# Reviewing a minibinder against a Pyrococcus rubrerythrin-domain protein

The starting design is a three-helix minibinder of 70 residues, seated mainly against the C-terminal helix of its target, a rubrerythrin diiron-binding domain-containing protein from Pyrococcus. All structures and outcomes here are computed, and none has been measured at the bench.

Target sequence: MREELVEFERKLYNIYKLGELYARNENPKLVDIFQLLAEESLRHEKTLRTVNFKISGNITFPTIKDSPESLDELIREAIVAEEILAKVYLELAAGLDGSERDILRMMGEEALKHVYRLKLIYSR

Starting binder sequence: SLEDEKEIKIKIDKLEDYLSFLIKNGVDDKEYLDKLRSILSKMKASTDLKKVTALNEEFIDIARDYFDNN

Backbone model:
Amino acid sequence: MREELVEFERKLYNIYKLGELYARNENPKLVDIFQLLAEESLRHEKTLRTVNFKISGNITFPTIKDSPESLDELIREAIVAEEILAKVYLELAAGLDGSERDILRMMGEEALKHVYRLKLIYSR
Amino acid sequence: SLEDEKEIKIKIDKLEDYLSFLIKNGVDDKEYLDKLRSILSKMKASTDLKKVTALNEEFIDIARDYFDNN
Repeated sequence: MREELVEFERKLYNIYKLGELYARNENPKLVDIFQLLAEESLRHEKTLRTVNFKISGNITFPTIKDSPESLDELIREAIVAEEILAKVYLELAAGLDGSERDILRMMGEEALKHVYRLKLIYSR
Repeated sequence: SLEDEKEIKIKIDKLEDYLSFLIKNGVDDKEYLDKLRSILSKMKASTDLKKVTALNEEFIDIARDYFDNN
């Protein structure tokens, strides 16, 4: 389950790098936002490799299409995936104590902030 | 035109979704929410796509500003 989350954050990194590419062509004002999202996904992957936690219970795991075919599709897919991911981190945090809890709670809050950013981009 | 009215509805629906998401996630800043609601009310009362587009930009600017300061 840890490895699955690590792989998902890596996939989000790749998705956001693709989003950066689409943005350069379609709406250059969004390039910095996708760069930020990619950097934060990479940081989350790195953190997951070091946090000591166990996954238990009924956790709905996020999925996302490997190669969205447009910026619009990419944003729509990422909103759904990031919202599920935020719930996963917050549920994992609720089962922990101490610094591991705080780290996963922060990651859940950051994923939620990604949802806010993506929704505002999508509403433009 | 019918195309303008359809685009206006899409813009309103997306911003209502955003406002609902704020509330669902515990945002309770009355002044902030009322400011966003006021803009939505003006959008709903208009058939002018140019005016609605400007209001949409105002909504997004306010939402981004709040987000960046919290």

On binder helix 1, Tyr18 and Phe21 lie against the target around Tyr116 and Lys119, Asp17 forms a salt bridge with that lysine, and Lys14 reaches target Tyr122 and Ser123. On helix 3, Ile60, Ala63 and Phe67 follow the target from its terminal Arg124 back to Lys113. Each round modifies the incumbent, the best design so far.

## Round 1: Leu15 to threonine, Tyr18 to valine, Phe67 to glutamine

With threonine in place of Leu15, valine in place of Tyr18 and glutamine in place of Phe67, the design ranks far lower. Position 15 loses its faint contact with target Ser123, position 18 leaves target Tyr116, and position 67 leaves target Lys113. Reduced nonpolar coverage may be responsible, but no single substitution can be blamed.

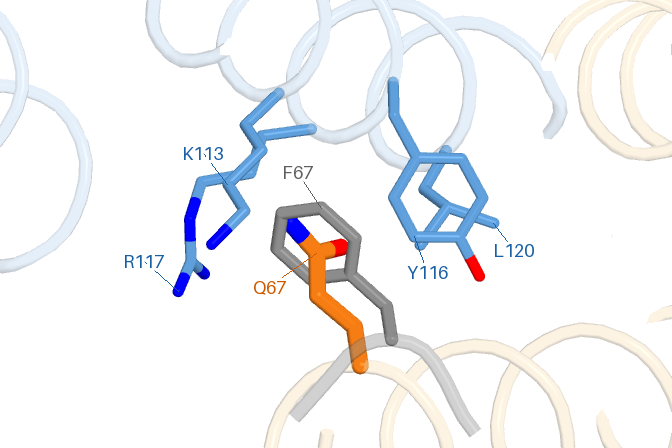
Glutamine (orange) in place of Phe67 (gray), with target Lys113, Tyr116, Arg117 and Leu120 in blue. These views use one predicted model apiece and draw its polar contacts as dashes; the description keeps to bonds found in a majority of the models.

## Round 2: Asp17 to glutamate

Glutamate in place of Asp17 ranks far lower. The salt bridge to target Lys119 survives, but binder Phe21 and Lys24 both lose touch with target Glu83. The charge is unchanged, so perhaps accommodating the extra methylene displaces helix 1.

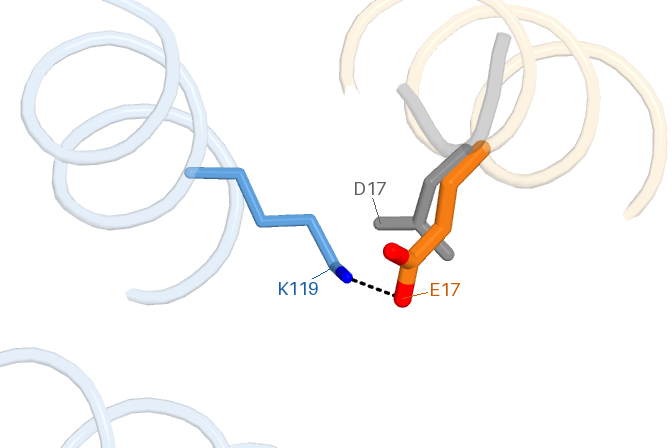
Glutamate in place of Asp17, beside target Lys119.

## Round 3: Tyr18 to alanine

Alanine in place of Tyr18 ranks higher and becomes the incumbent. The methyl group still meets target Tyr116 and Lys119, though no longer Leu120. Binder Tyr32 gains a hydrogen bond to target Tyr116, binder Lys11 bonds to the backbone of target Arg124, and binder Leu15 settles against target Ser123, while the salt bridge from binder Lys24 disappears. Removing the ring plausibly lets the helices seat differently.

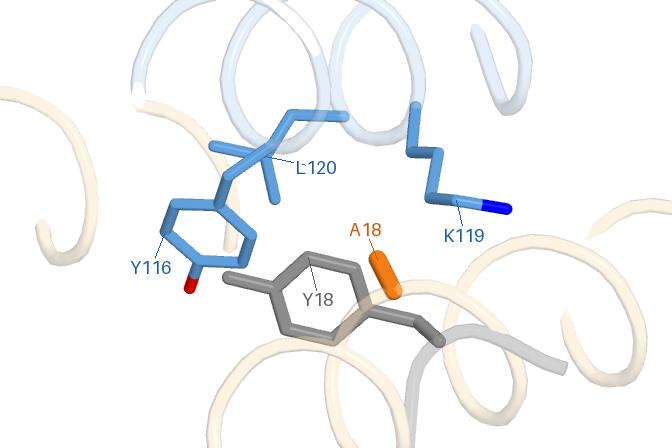
Alanine in place of Tyr18, with target Tyr116, Lys119 and Leu120.

## Round 4: Phe67 to leucine

With leucine in place of Phe67, the design ranks higher, and the substitution is carried forward. This helix 3 position keeps target Tyr116 and Arg117 and gives up Lys113. A smaller hydrophobic group may fit more easily, though the contacts alone do not explain the gain.

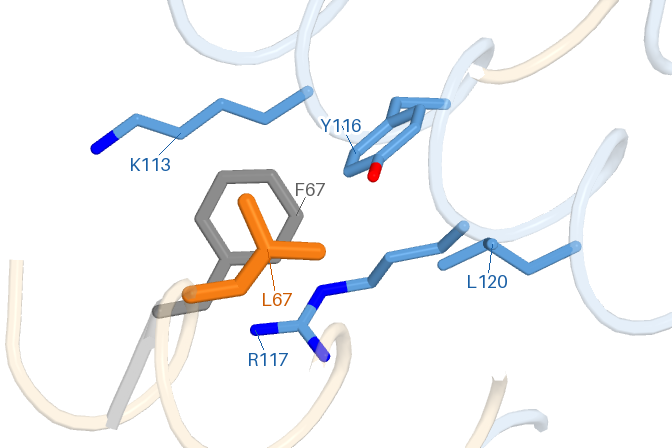
Leucine in place of Phe67, with target Lys113, Tyr116, Arg117 and Leu120.

## Round 5: Leu15 to alanine

The variant with alanine in place of Leu15 ranks far lower. Leucine rests against target Ser123, whereas the variant cannot be placed reliably on the target. The larger side chain may support that contact or the binder's own fold.

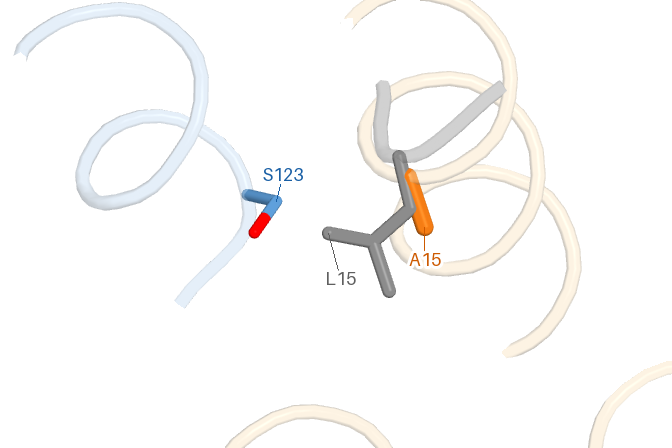
Alanine in place of Leu15, overlaid on the earlier pose beside target Ser123.

## Round 6: Glu57 to threonine

Threonine in place of Glu57 ranks lower. The helix 3 glutamate forms a salt bridge with target Lys29, while the shorter, neutral threonine finds no lasting partner. Losing that charge pairing is the likely cost.

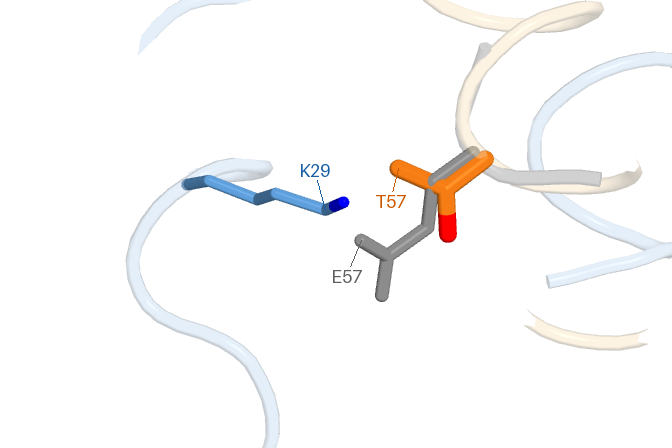
Threonine in place of Glu57, with target Lys29.

## Round 7: Lys14 to glutamate

Given glutamate in place of Lys14, the binder ranks far lower. Lysine lies along target Tyr122 and Ser123 and hydrogen-bonds to the Tyr122 backbone. The variant's placement is uncertain, but a carboxylate cannot donate a hydrogen bond and probably suits the exposed carbonyls at a helix end poorly.

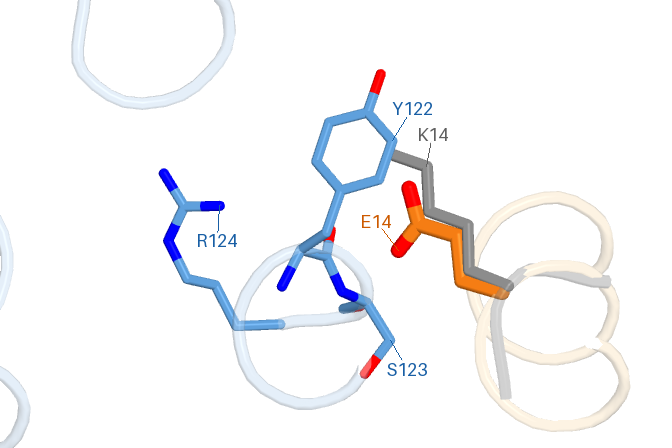
Glutamate in place of Lys14, overlaid on the earlier pose near target Tyr122, Ser123 and Arg124.

## Round 8: Phe21 to leucine

Leucine in place of Phe21 ranks far below the incumbent. The ring spans target Glu83, Leu112, Val115, Tyr116 and Lys119, and without it no dependable binding arrangement emerges. Hydrophobicity alone seems insufficient for a patch that accommodates a broad, flat side chain.

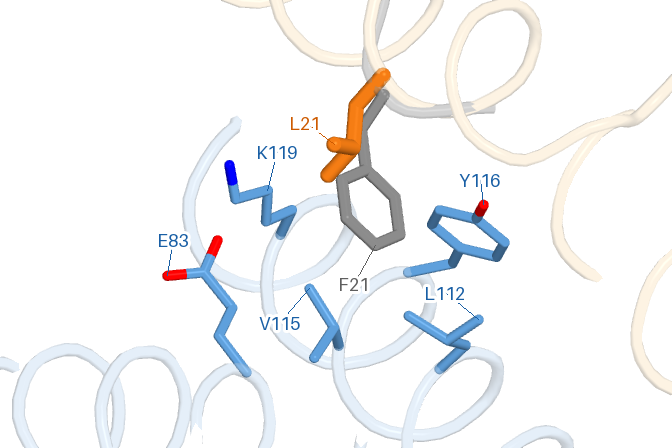
Leucine in place of Phe21, with target Glu83, Leu112, Val115, Tyr116 and Lys119.

## Round 9: Arg37 to lysine

Lysine in place of Arg37 ranks about level with the incumbent, which stays. Neither side chain engages the target consistently from this helix 2 position, and the positive charge is preserved.

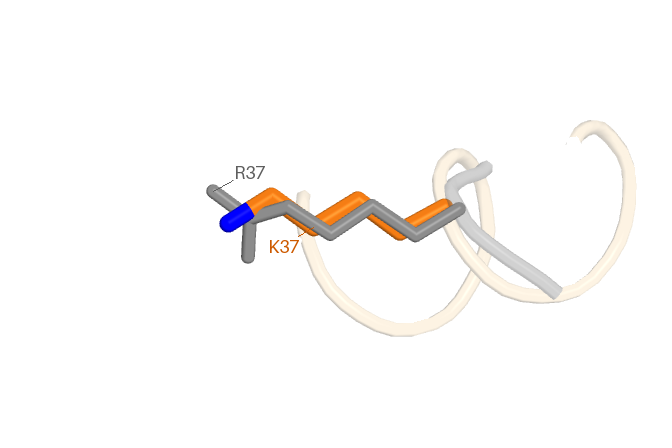
Lysine in place of Arg37, with no target residue near enough to draw.

## Round 10: Asp17 to serine

With serine in place of Asp17, the design ranks lower. The salt bridge to target Lys119 becomes a hydrogen bond, and binder Lys11 and Asn56 lose their bonds to the target backbone. New contacts, including binder Glu57 with target Arg124, apparently do not compensate. Together with round 2, this suggests that both charge and length matter here.

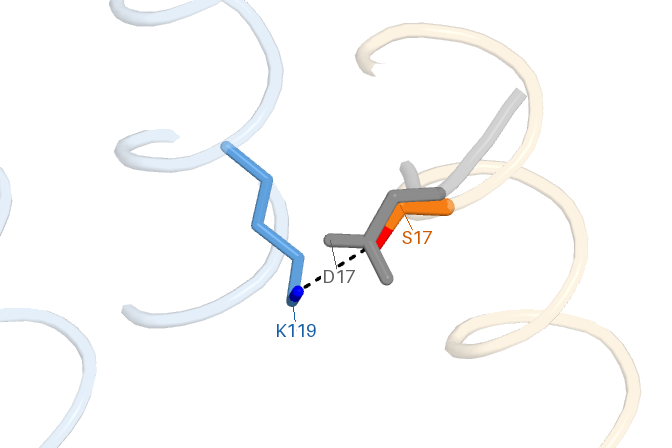
Serine in place of Asp17, beside target Lys119.

## Round 11: Asp68 to proline

Proline in place of Asp68 ranks far lower. A salt bridge with target Arg117 gives way to contact with target Lys113 and Tyr116, and binder Leu67 comes off that tyrosine. Proline has neither a charge nor a backbone amide hydrogen, so it may distort the end of helix 3 as well as removing the ion pair.

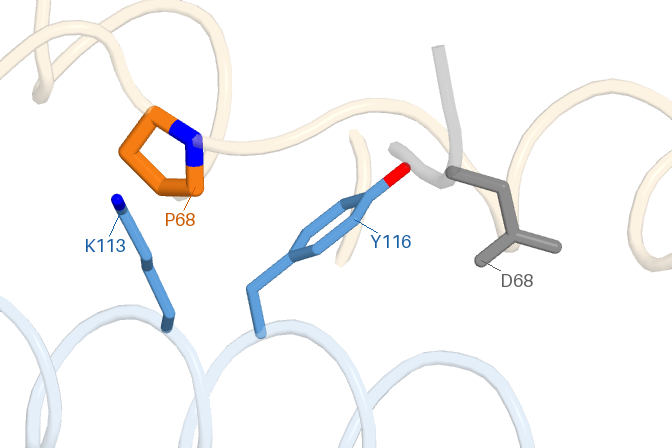
Proline in place of Asp68 near target Lys113 and Tyr116, with the old binder overlaid on the new pose.

## Round 12: Lys14 to alanine

The design carrying alanine in place of Lys14 ranks far lower. Its position on the target is too uncertain to interpret. A methyl group presumably cannot replace lysine's reach and hydrogen bonding at target Tyr122 and Ser123, which suggests that round 7 reflects more than charge reversal.

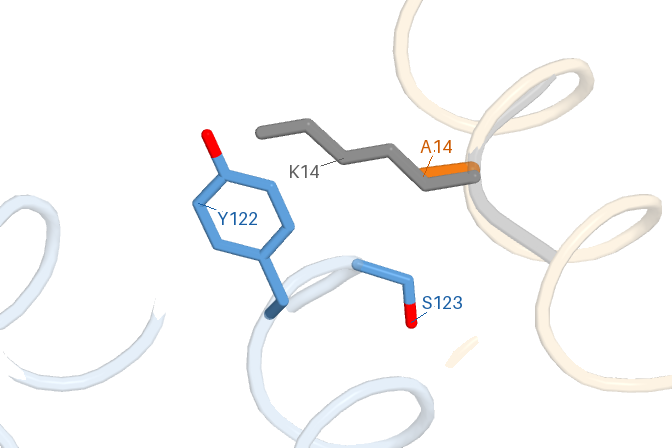
Alanine in place of Lys14, overlaid on the earlier pose beside target Tyr122 and Ser123.

## Round 13: Ile10 to aspartate, Leu22 to isoleucine, Arg64 to glutamate

Aspartate in place of Ile10, isoleucine in place of Leu22 and glutamate in place of Arg64 together rank higher, and all pass into the incumbent. Position 10 stays out of the interface, and position 22 keeps target Tyr116. Binder Arg64 touches target Ile33 but sits near the similarly charged target Arg117, whereas glutamate just grazes target Arg117, Leu120 and Arg124.

Binder Glu57 now pairs with target Arg124, which loses its bond from binder Lys11, and binder Leu67 reaches target Lys113. Relief of charge repulsion is a plausible explanation, although no substitution is tested alone.

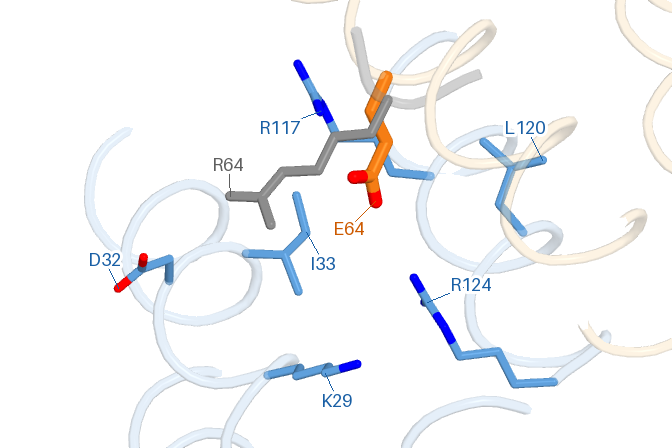
Glutamate in place of Arg64, with target residues including Ile33, Arg117, Leu120 and Arg124.

## Round 14: Ile22 to valine

Valine in place of Ile22 leaves the ranking essentially unchanged, and isoleucine is retained. Both branched side chains rest on target Tyr116, so the extra carbon appears to add little.

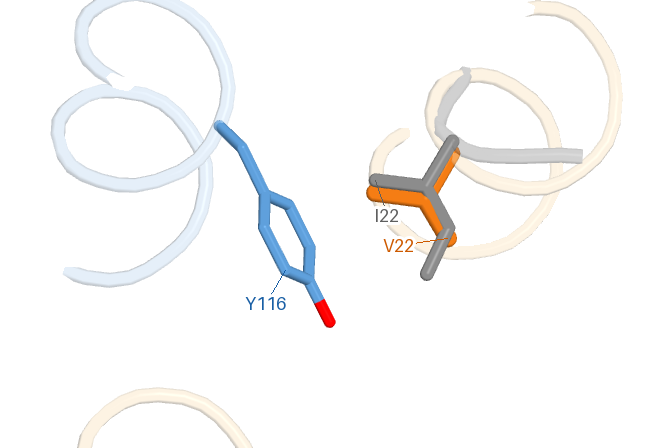
Valine in place of Ile22, beside target Tyr116.

## Round 15: Phe21 to tyrosine, Asn56 to histidine, Ile60 to lysine

The combination of tyrosine in place of Phe21, histidine in place of Asn56 and lysine in place of Ile60 ranks lower. Tyrosine hydrogen-bonds to the backbone of target Leu112 but leaves target Glu83. Histidine keeps a bond to target Ser123 and also engages its backbone. Lysine trades contact with target Arg124 for bonds to the target backbone at Leu120 and Ser123. Binder Leu15 and Ala18 lose some packing, which may outweigh the added hydrogen bonds.

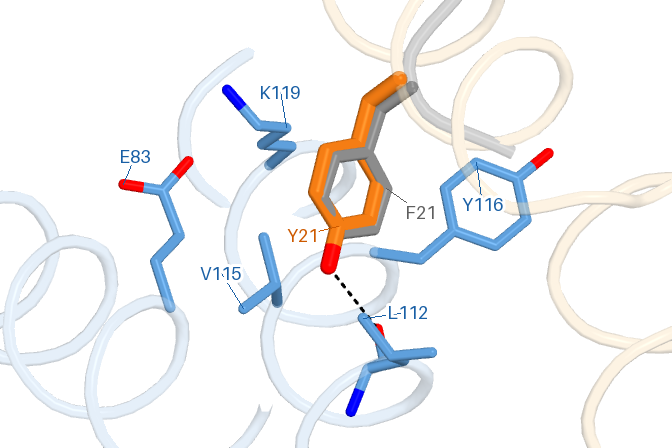
Tyrosine in place of Phe21, with target Glu83, Leu112, Val115, Tyr116 and Lys119.

## Round 16: Phe21 to tyrosine

On its own, tyrosine in place of Phe21 ranks far lower. It again exchanges contact with target Glu83 for a bond to the backbone of target Leu112, and binder Asn56 loses its bond to target Ser123. Fitting a hydroxyl into this largely nonpolar patch may cost more than the bond returns. The other substitutions in round 15 seem to soften that penalty.

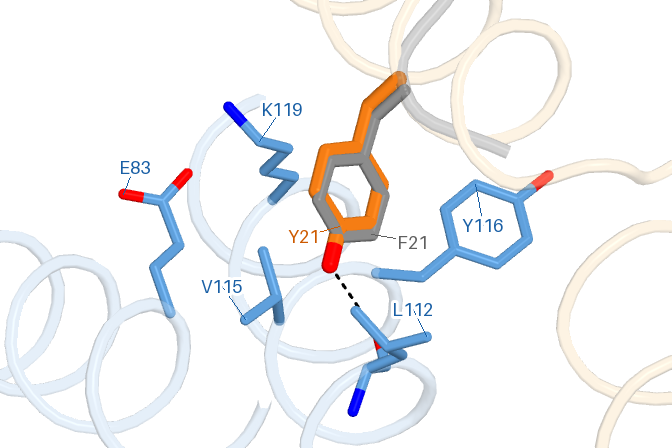
Tyrosine in place of Phe21, among target Glu83, Leu112, Val115, Tyr116 and Lys119.

## Round 17: Lys24 to aspartate, Tyr32 to phenylalanine, Leu67 to tryptophan

With aspartate in place of Lys24, phenylalanine in place of Tyr32 and tryptophan in place of Leu67, the design ranks far lower. Position 24 has no persistent partner either way. Position 32, on helix 2, loses its hydrogen bond to target Tyr116, and tryptophan keeps target Lys113 and Tyr116 but misses Arg117. Binder Leu15 and Ala18 also lose their packing. The missing hydroxyl and the bulky indole are both suspects, but their effects cannot be separated.

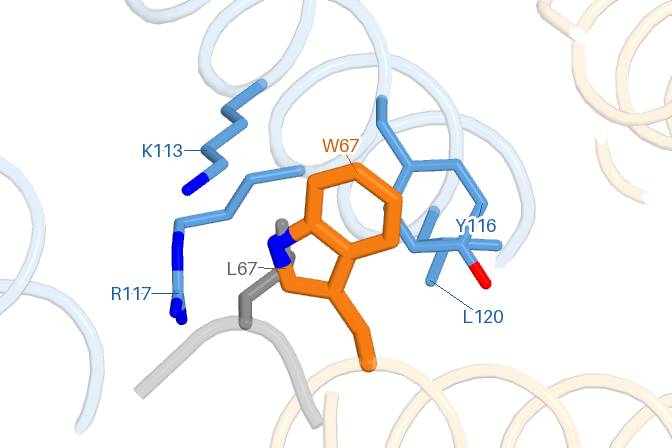
Tryptophan in place of Leu67, with target Lys113, Tyr116, Arg117 and Leu120.

## Round 18: Lys14 to serine

Serine in place of Lys14 ranks lower. In this incumbent, lysine lies against target Tyr122 and Ser123; serine reaches only Ser123 and hydrogen-bonds to it, while binder Asn56 loses its own bond there. Serine's polar contact may explain why the drop is milder than with alanine or glutamate, though those start from an earlier incumbent.

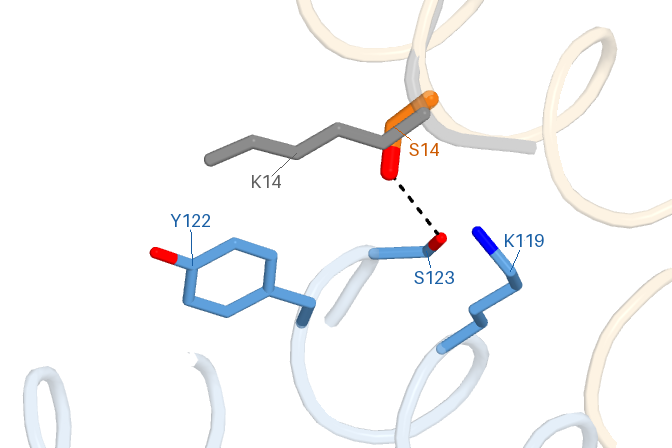
Serine in place of Lys14, with target Lys119, Tyr122 and Ser123.

## Round 19: Leu67 to isoleucine

Isoleucine in place of Leu67 ranks about the same, so leucine stays. Both meet target Lys113, Tyr116 and Arg117, suggesting that size and nonpolar character matter more here than branching.

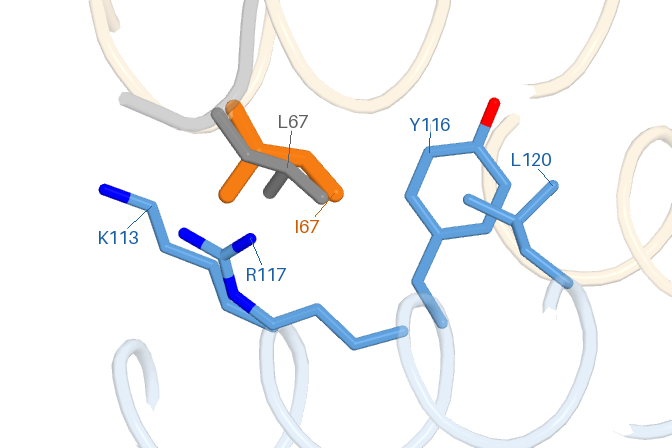
Isoleucine in place of Leu67, with target Lys113, Tyr116, Arg117 and Leu120.

## The overall best design

The incumbent from round 13 is the best of the series and ranks far higher than the start, with a confidently predicted interface. It carries Asp10, Ala18, Ile22, Glu64 and Leu67.

Final binder sequence: SLEDEKEIKDKIDKLEDALSFIIKNGVDDKEYLDKLRSILSKMKASTDLKKVTALNEEFIDIAEDYLDNN

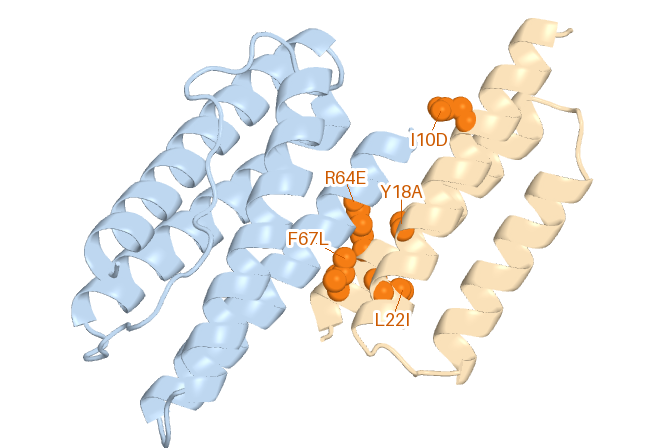
The whole final complex, with the target pale blue, the binder pale orange and the substituted side chains as orange spheres.

## What this target wants from a binder

On binder helix 1, the predictions favor phenylalanine at 21 for the patch around target Leu112, Val115 and Tyr116, and aspartate at 17 opposite target Lys119. They prefer lysine at 14 and leucine at 15 near target Ser123, and a small alanine at 18. Position 22 accepts isoleucine or valine.

On helix 3, they favor a medium aliphatic side chain at 67 and acidic residues at 57 and 68, facing target Arg124 and Arg117. Glutamate at 64 and the hydroxyl of Tyr32 on helix 2 look worth keeping, though their support comes only from combined substitutions.

The predictions argue against leucine or tyrosine at 21, a longer acid or serine at 17, shortening 14 or 15, reversing the charge at 14, and proline at 68. Extra hydrogen bonds do not by themselves improve predicted binding, so each substitution is best judged by what happens across the whole interface.